# A nanobody against ribonuclease VapC, substitution by substitution

The target is the bacterial ribonuclease VapC: MRRQGQPRGFLLDTDVLINLLKHAPGYRLLSHRYPPALYYASISKKELYGKRGLSGAEAKAIAALLQTLRQVNLDARILECFDTLLRNYHSCGLLKADALIAATAWAKGLMLVTGNVQDFHFIEEIAVVPPADFFKSWGSVQS

The starting binder is a nanobody: QVQLQESGGGLVQAGGSLRLSCAASGNVGFLNWYGWYRQAPGKEREFVAAILRSGSTKYADSVKGRFTISRDNAKNTVYLQMNSLKPEDTAVYYCASNWPYYWGQGTQVTVSS

Residues are numbered sequentially along each chain, without an antibody numbering scheme. All structures and binding outcomes here are predictions, with no affinity measurements behind them.

## The site

The site runs from a target loop spanning His121 to Ile126, along the Ala127 to Val129 strand, to a helix carrying Asp133, Phe134 and Ser137. Nearby lie Phe10, Met111, Val117, Pro130 and the target's N-terminal tail.

The nanobody meets it mainly through its binding loops, with Phe30 and Asn32 in CDR1, Ser54 in CDR2, and Asn98, Trp99, Tyr101 and Tyr102 in CDR3. Each variant makes substitutions in the template, the best design so far, and is compared with it.

## p.Phe30Lys

After p.Phe30Lys, the binder is predicted to bind more loosely. In the template, Phe30 rests on the target's Val117, Val128 and Pro130, whereas the variant has no reliable docked position. A charged, flexible lysine is probably a poor match for that nonpolar patch. The template stays.

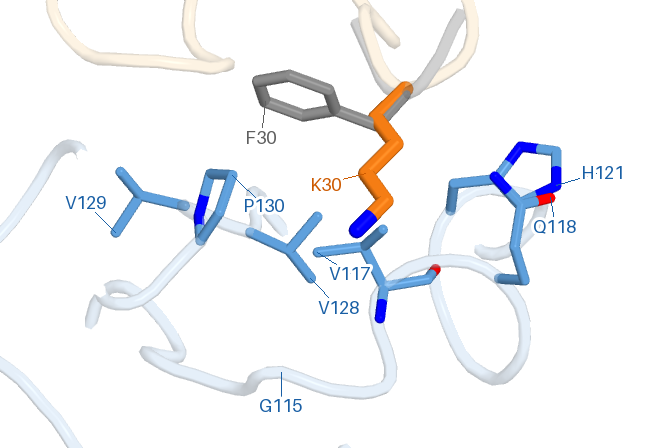
p.Phe30Lys overlaid on the template's pose near target Val117, Val128 and Pro130, with the old side chain gray, the new one orange and target residues blue. These views use one predicted model apiece and draw its polar contacts as dashes; some don't hold up in repeat predictions, and the text doesn't count them.

## p.Asn32Tyr/p.Tyr101His

With p.Asn32Tyr/p.Tyr101His, this binder is predicted to grip the target worse. Asn32 normally hydrogen-bonds to the backbone of target Ile123 and Ile126, while Tyr101 lies against Phe10, Met111 and Val129 and bonds to the Asp133 backbone. The variant cannot be placed with confidence. Tyrosine may be too bulky at 32, or histidine too polar at 101, and neither is kept.

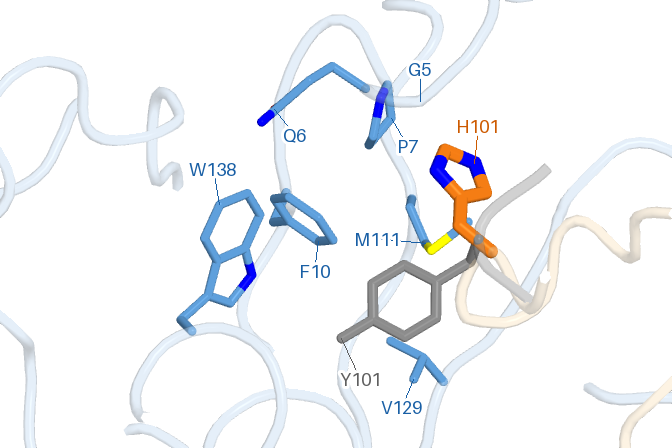
p.Tyr101His overlaid on the template's pose, near target Phe10, Met111 and Val129.

## p.Leu52Phe/p.Tyr101Phe

Bottom line on p.Leu52Phe/p.Tyr101Phe: improved predicted binding. In CDR2, Leu52 only grazes target Glu124, whereas Phe52 packs against it and Arg3. Phe101 gives up the Asp133 hydrogen bond but keeps Phe10, Met111 and Val129 and adds Phe134 and Ser137, suggesting that a ring without a hydroxyl settles better into this largely hydrophobic pocket.

Elsewhere, binder Asn32 gains contacts with Phe120, His121 and Ala127, while Ser54 loses its backbone bond to Glu124 and Trp99 leaves Met111. The substitutions cannot be credited separately, and both enter the template.

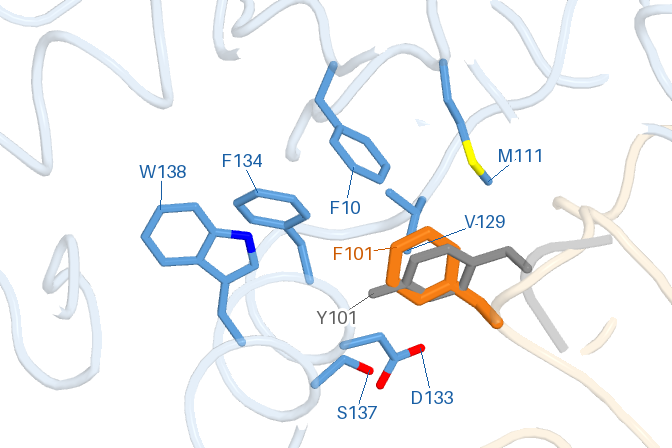
p.Tyr101Phe among target Phe10, Met111, Val129, Phe134 and Ser137.

## p.Phe101Tyr/p.Tyr102Phe

The thing to know about p.Phe101Tyr/p.Tyr102Phe is that it greatly weakens the predicted interaction with the target. In effect, a hydroxyl moves between neighboring rings. Position 101 regains one in the hydrophobic pocket, and position 102 loses the one it could offer target Asp133, its hydrogen-bond partner. Either change could explain why no dependable pose emerges. The template is unchanged.

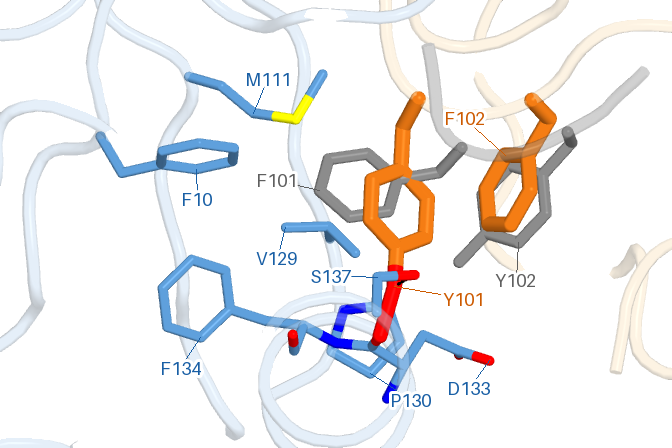
p.Phe101Tyr/p.Tyr102Phe, with target Phe10, Met111, Val129, Asp133 and Phe134.

## p.Phe101Met

For the p.Phe101Met variant, we'd expect binding to be much weaker than the template's. Phe101 fills the space among target Phe10, Met111, Val129, Phe134 and Ser137, and with methionine there the docking becomes uncertain. Because this substitution comes alone, it suggests that being hydrophobic is not enough and that the pocket favors a flat, rigid ring. Phe101 stays.

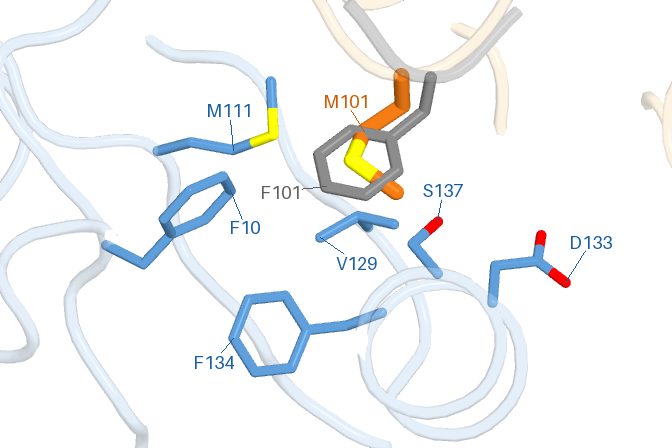
p.Phe101Met beside target Phe10, Met111, Val129 and Phe134.

## p.Lys58Leu/p.Phe101Ile

After p.Lys58Leu/p.Phe101Ile, the binder is expected to bind far more loosely. Lys58 in CDR2 sits near target Arg3, so leucine should remove a repulsion between positive charges. Yet the variant finds no convincing pose. Given the methionine result, the likelier cause is short, branched isoleucine replacing the ring at 101, although Leu58 is not tested alone. Both are dropped.

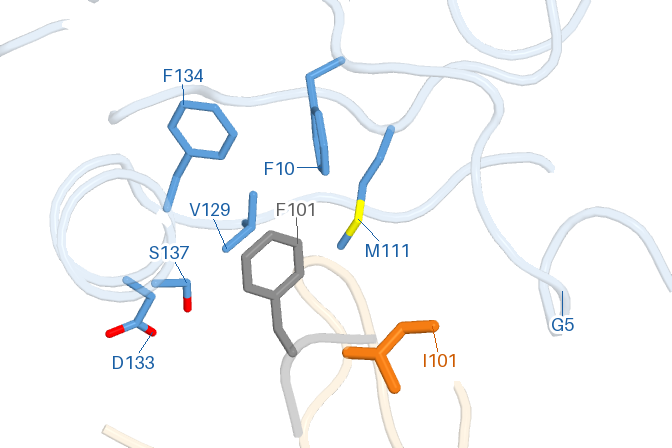
p.Phe101Ile overlaid on the template's pose, near target Phe10, Met111, Val129 and Phe134.

## p.Trp99Arg

With p.Trp99Arg, this binder is predicted to grip the target better. In the current template, Trp99 packs only on Gly5 of the target's tail. Arg99 instead lies along Ala127 and hydrogen-bonds to the Glu124 backbone. Its long chain and polar tip seem well suited to reaching this acidic loop.

Binder Phe30 also picks up packing on Val128, while Asn32 loses contacts with Phe120, Ala127 and Val128. Arg99 joins the template.

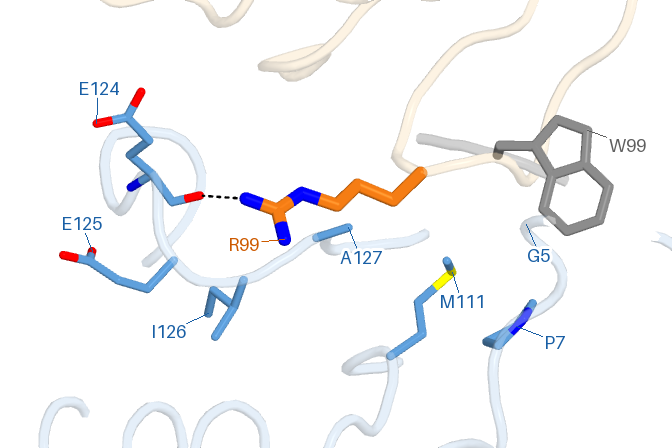
p.Trp99Arg, with target Gly5, Glu124, Glu125 and Ala127.

## p.Val28Ile/p.Asn98Gln

Bottom line on p.Val28Ile/p.Asn98Gln: better binding is expected. Neither valine nor isoleucine at CDR1 position 28 keeps a lasting contact with the target. Gln98 preserves Asn98's packing on Ala127 and its bond to the Val128 backbone, and with an extra methylene it also reaches Val129. Binder Tyr102 now touches Val129 too. The contacts point toward Gln98, but an indirect contribution from Ile28 remains possible. Both carry forward.

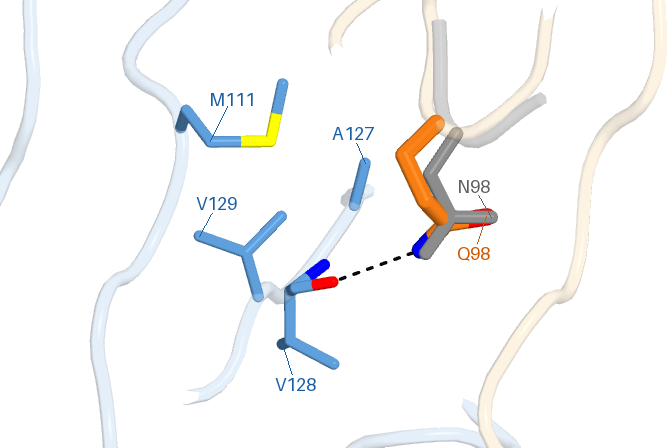
p.Asn98Gln alongside target Ala127, Val128 and Val129.

## p.Phe30Tyr/p.Arg53Trp

The thing to know about p.Phe30Tyr/p.Arg53Trp is that it weakens the computed interaction with the target. Tyr30 retains the packing on Val117, Val128 and Pro130 and adds a hydrogen bond to Asp133. In CDR2, Arg53's hydrogen bond to target His121 gives way to tryptophan packing on Phe122. Losing that polar link may outweigh the gains, or the new hydroxyl may carry a cost of its own. The template stands.

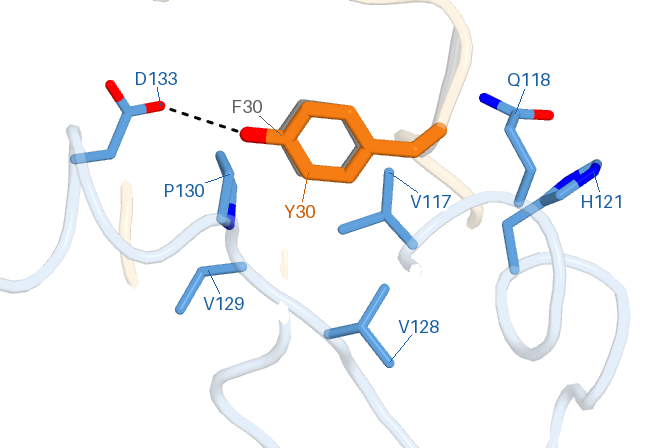
p.Phe30Tyr near target Val117, Val128, Pro130 and Asp133.

## p.Phe52Leu/p.Tyr102Phe

For the p.Phe52Leu/p.Tyr102Phe variant, we'd expect binding to be far weaker than the template's. It removes the ring that packs on target Glu124 and the hydroxyl of Tyr102, which lies on Val129 and Asp133 and bonds to the latter. No trustworthy pose remains. Leu52 did allow docking in the starting design, which casts some suspicion on Phe102. Neither is adopted.

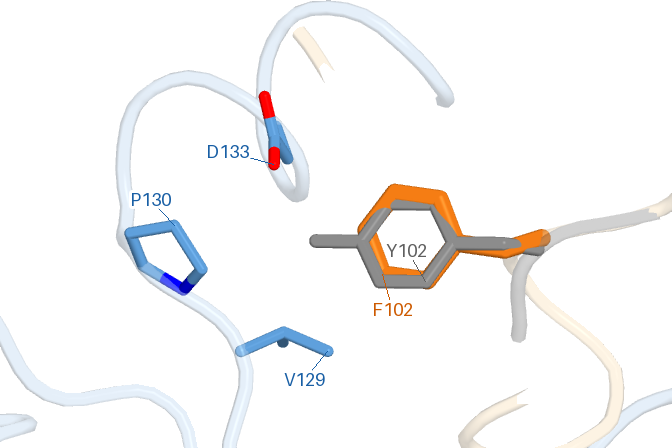
p.Tyr102Phe overlaid on the template's pose, beside target Val129, Pro130 and Asp133.

## p.Ser56Arg/p.Pro100Gly

After p.Ser56Arg/p.Pro100Gly, the binder is predicted to bind tighter. Ser56 in CDR2 hardly reaches target Glu124, but the longer, positively charged Arg56 forms a salt bridge with it. In CDR3, Gly100 gives up proline's packing on target Gly5 and makes no regular contact. The salt bridge is a plausible source of the gain, though glycine may also let the loop relax. Both become part of the template.

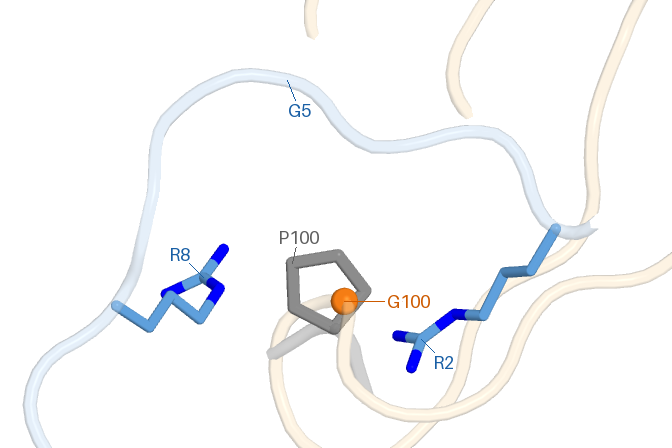
p.Pro100Gly near target Arg2, Gly5 and Arg8.

## p.Gly100Gln

With p.Gly100Gln, this binder is expected to grip the target worse. Where glycine has no steady partner, glutamine bonds to the backbone of target Gln4 and Gln6 and packs on Gly5 and Gln6. Binder Arg99 also gains a bond to the Glu125 backbone. These added contacts do not explain the result. Perhaps pinning down the tail is costly, or CDR3 benefits from glycine's backbone freedom. Gly100 stays.

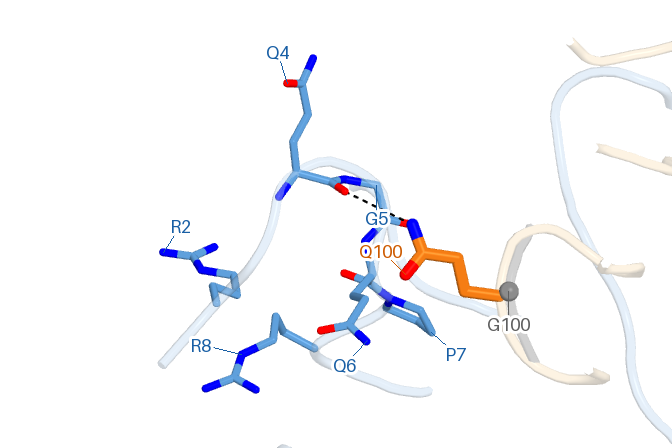
p.Gly100Gln beside target Gln4, Gly5 and Gln6.

## p.Phe30Tyr/p.Tyr102Leu

Bottom line on p.Phe30Tyr/p.Tyr102Leu: much poorer predicted binding. Tyr30 keeps phenylalanine's contacts, extends to target Val129 and Asp133, and again hydrogen-bonds to Asp133. Leu102, however, loses tyrosine's hold on both residues, and binder Gln98 slips off Val129. A bond to Asp133 from CDR1 apparently cannot replace what Tyr102 provides from CDR3, though Tyr30 may share the blame. The template is retained.

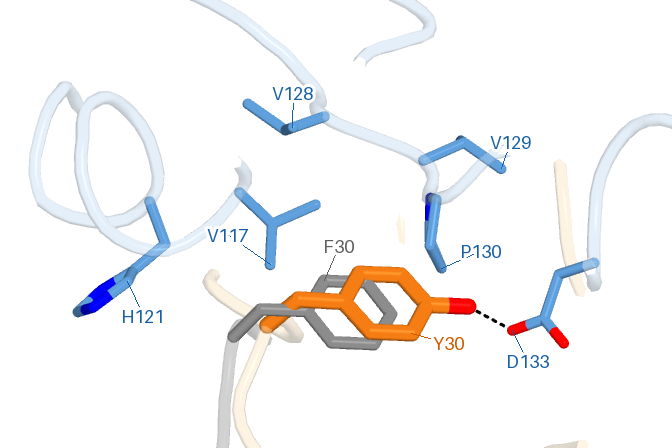
p.Phe30Tyr, with target Val117, Val128, Val129, Pro130 and Asp133.

## p.Phe52Leu/p.Tyr102Ser

The thing to know about p.Phe52Leu/p.Tyr102Ser is that it sharply weakens the modelled interaction with the target. The variant has no well-defined docking. Serine keeps a hydroxyl at 102, but it is probably too short to reach target Asp133 or cover Val129. Leu52 also removes the ring against Glu124, so the cause stays ambiguous. Neither substitution is kept.

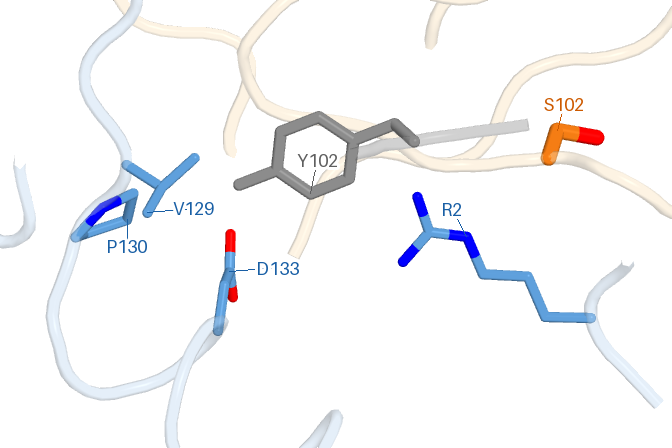
p.Tyr102Ser overlaid on the template's pose, near target Val129, Pro130 and Asp133.

## p.Gln98Glu/p.Phe101Tyr

For the p.Gln98Glu/p.Phe101Tyr variant, we'd expect binding to be much weaker than the template's. Glu98 still bonds to the target's Val128 backbone but leaves Val129. Tyr101 stays on Phe10, Met111 and Val129, trading its packing on Asp133, Phe134 and Ser137 for a hydrogen bond to Ser137.

The disturbance spreads: binder Asn32 loses its bonds to His121 and Ile126, and Tyr102 leaves Val129. Meanwhile, Asn32 newly touches Glu124 and the binder's Gln1 bonds to Asp133. A negative charge near an acidic surface and a hydroxyl in the pocket could both contribute. The template remains as it is.

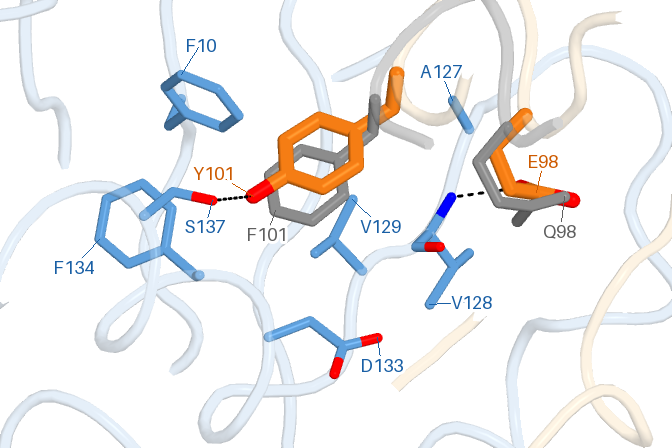
p.Gln98Glu/p.Phe101Tyr, with target Phe10, Val128, Val129, Phe134 and Ser137.

## The final design

The best design overall carries p.Val28Ile/p.Leu52Phe/p.Ser56Arg/p.Asn98Gln/p.Trp99Arg/p.Pro100Gly/p.Tyr101Phe. Its interface is modelled with confidence, and it is predicted to bind far better than the starting nanobody.

Its sequence is: QVQLQESGGGLVQAGGSLRLSCAASGNIGFLNWYGWYRQAPGKEREFVAAIFRSGRTKYADSVKGRFTISRDNAKNTVYLQMNSLKPEDTAVYYCASQRGFYWGQGTQVTVSS

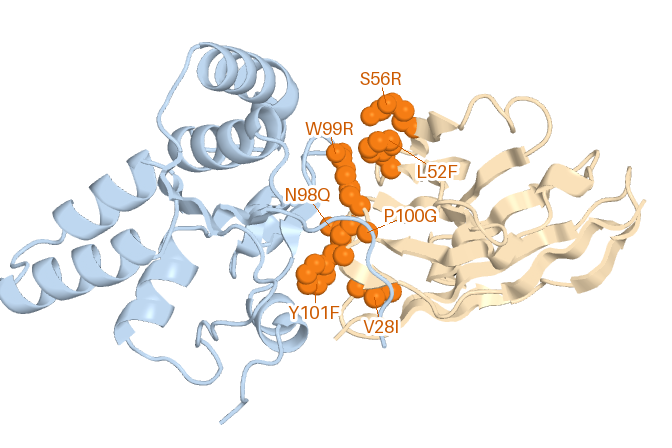
The final complex, with the target pale blue, the binder pale orange and side chains that differ from the start shown as orange spheres.

## What this target wants from a binder

The predictions favor aromatic rings on the target's nonpolar surfaces. Binder Phe101 fills the pocket around Phe10, Met111, Val129 and Phe134, and Phe30 covers Val117, Val128 and Pro130. Tyr102 combines a ring on Val129 with a hydrogen bond to Asp133. Every variant replacing it fares far worse, although each also carries another substitution.

Along the target's loop and strand, the predictions favor hydrogen-bond donors and positive charge. Binder Asn32, Gln98 and Arg99 engage the backbone, Arg53 bonds to His121, and Phe52, Ser54 and Arg56 surround Glu124.

The clearest things to avoid, each tested alone, are lysine at 30, methionine at 101 and glutamine in place of Gly100. Combined substitutions also argue against other departures from Phe101, tyrosine at 30 and an acid at 98. Extra contacts with the target's tail are no guarantee of better predicted binding, and the favored design holds on through the pocket, the strand and the Glu124 loop.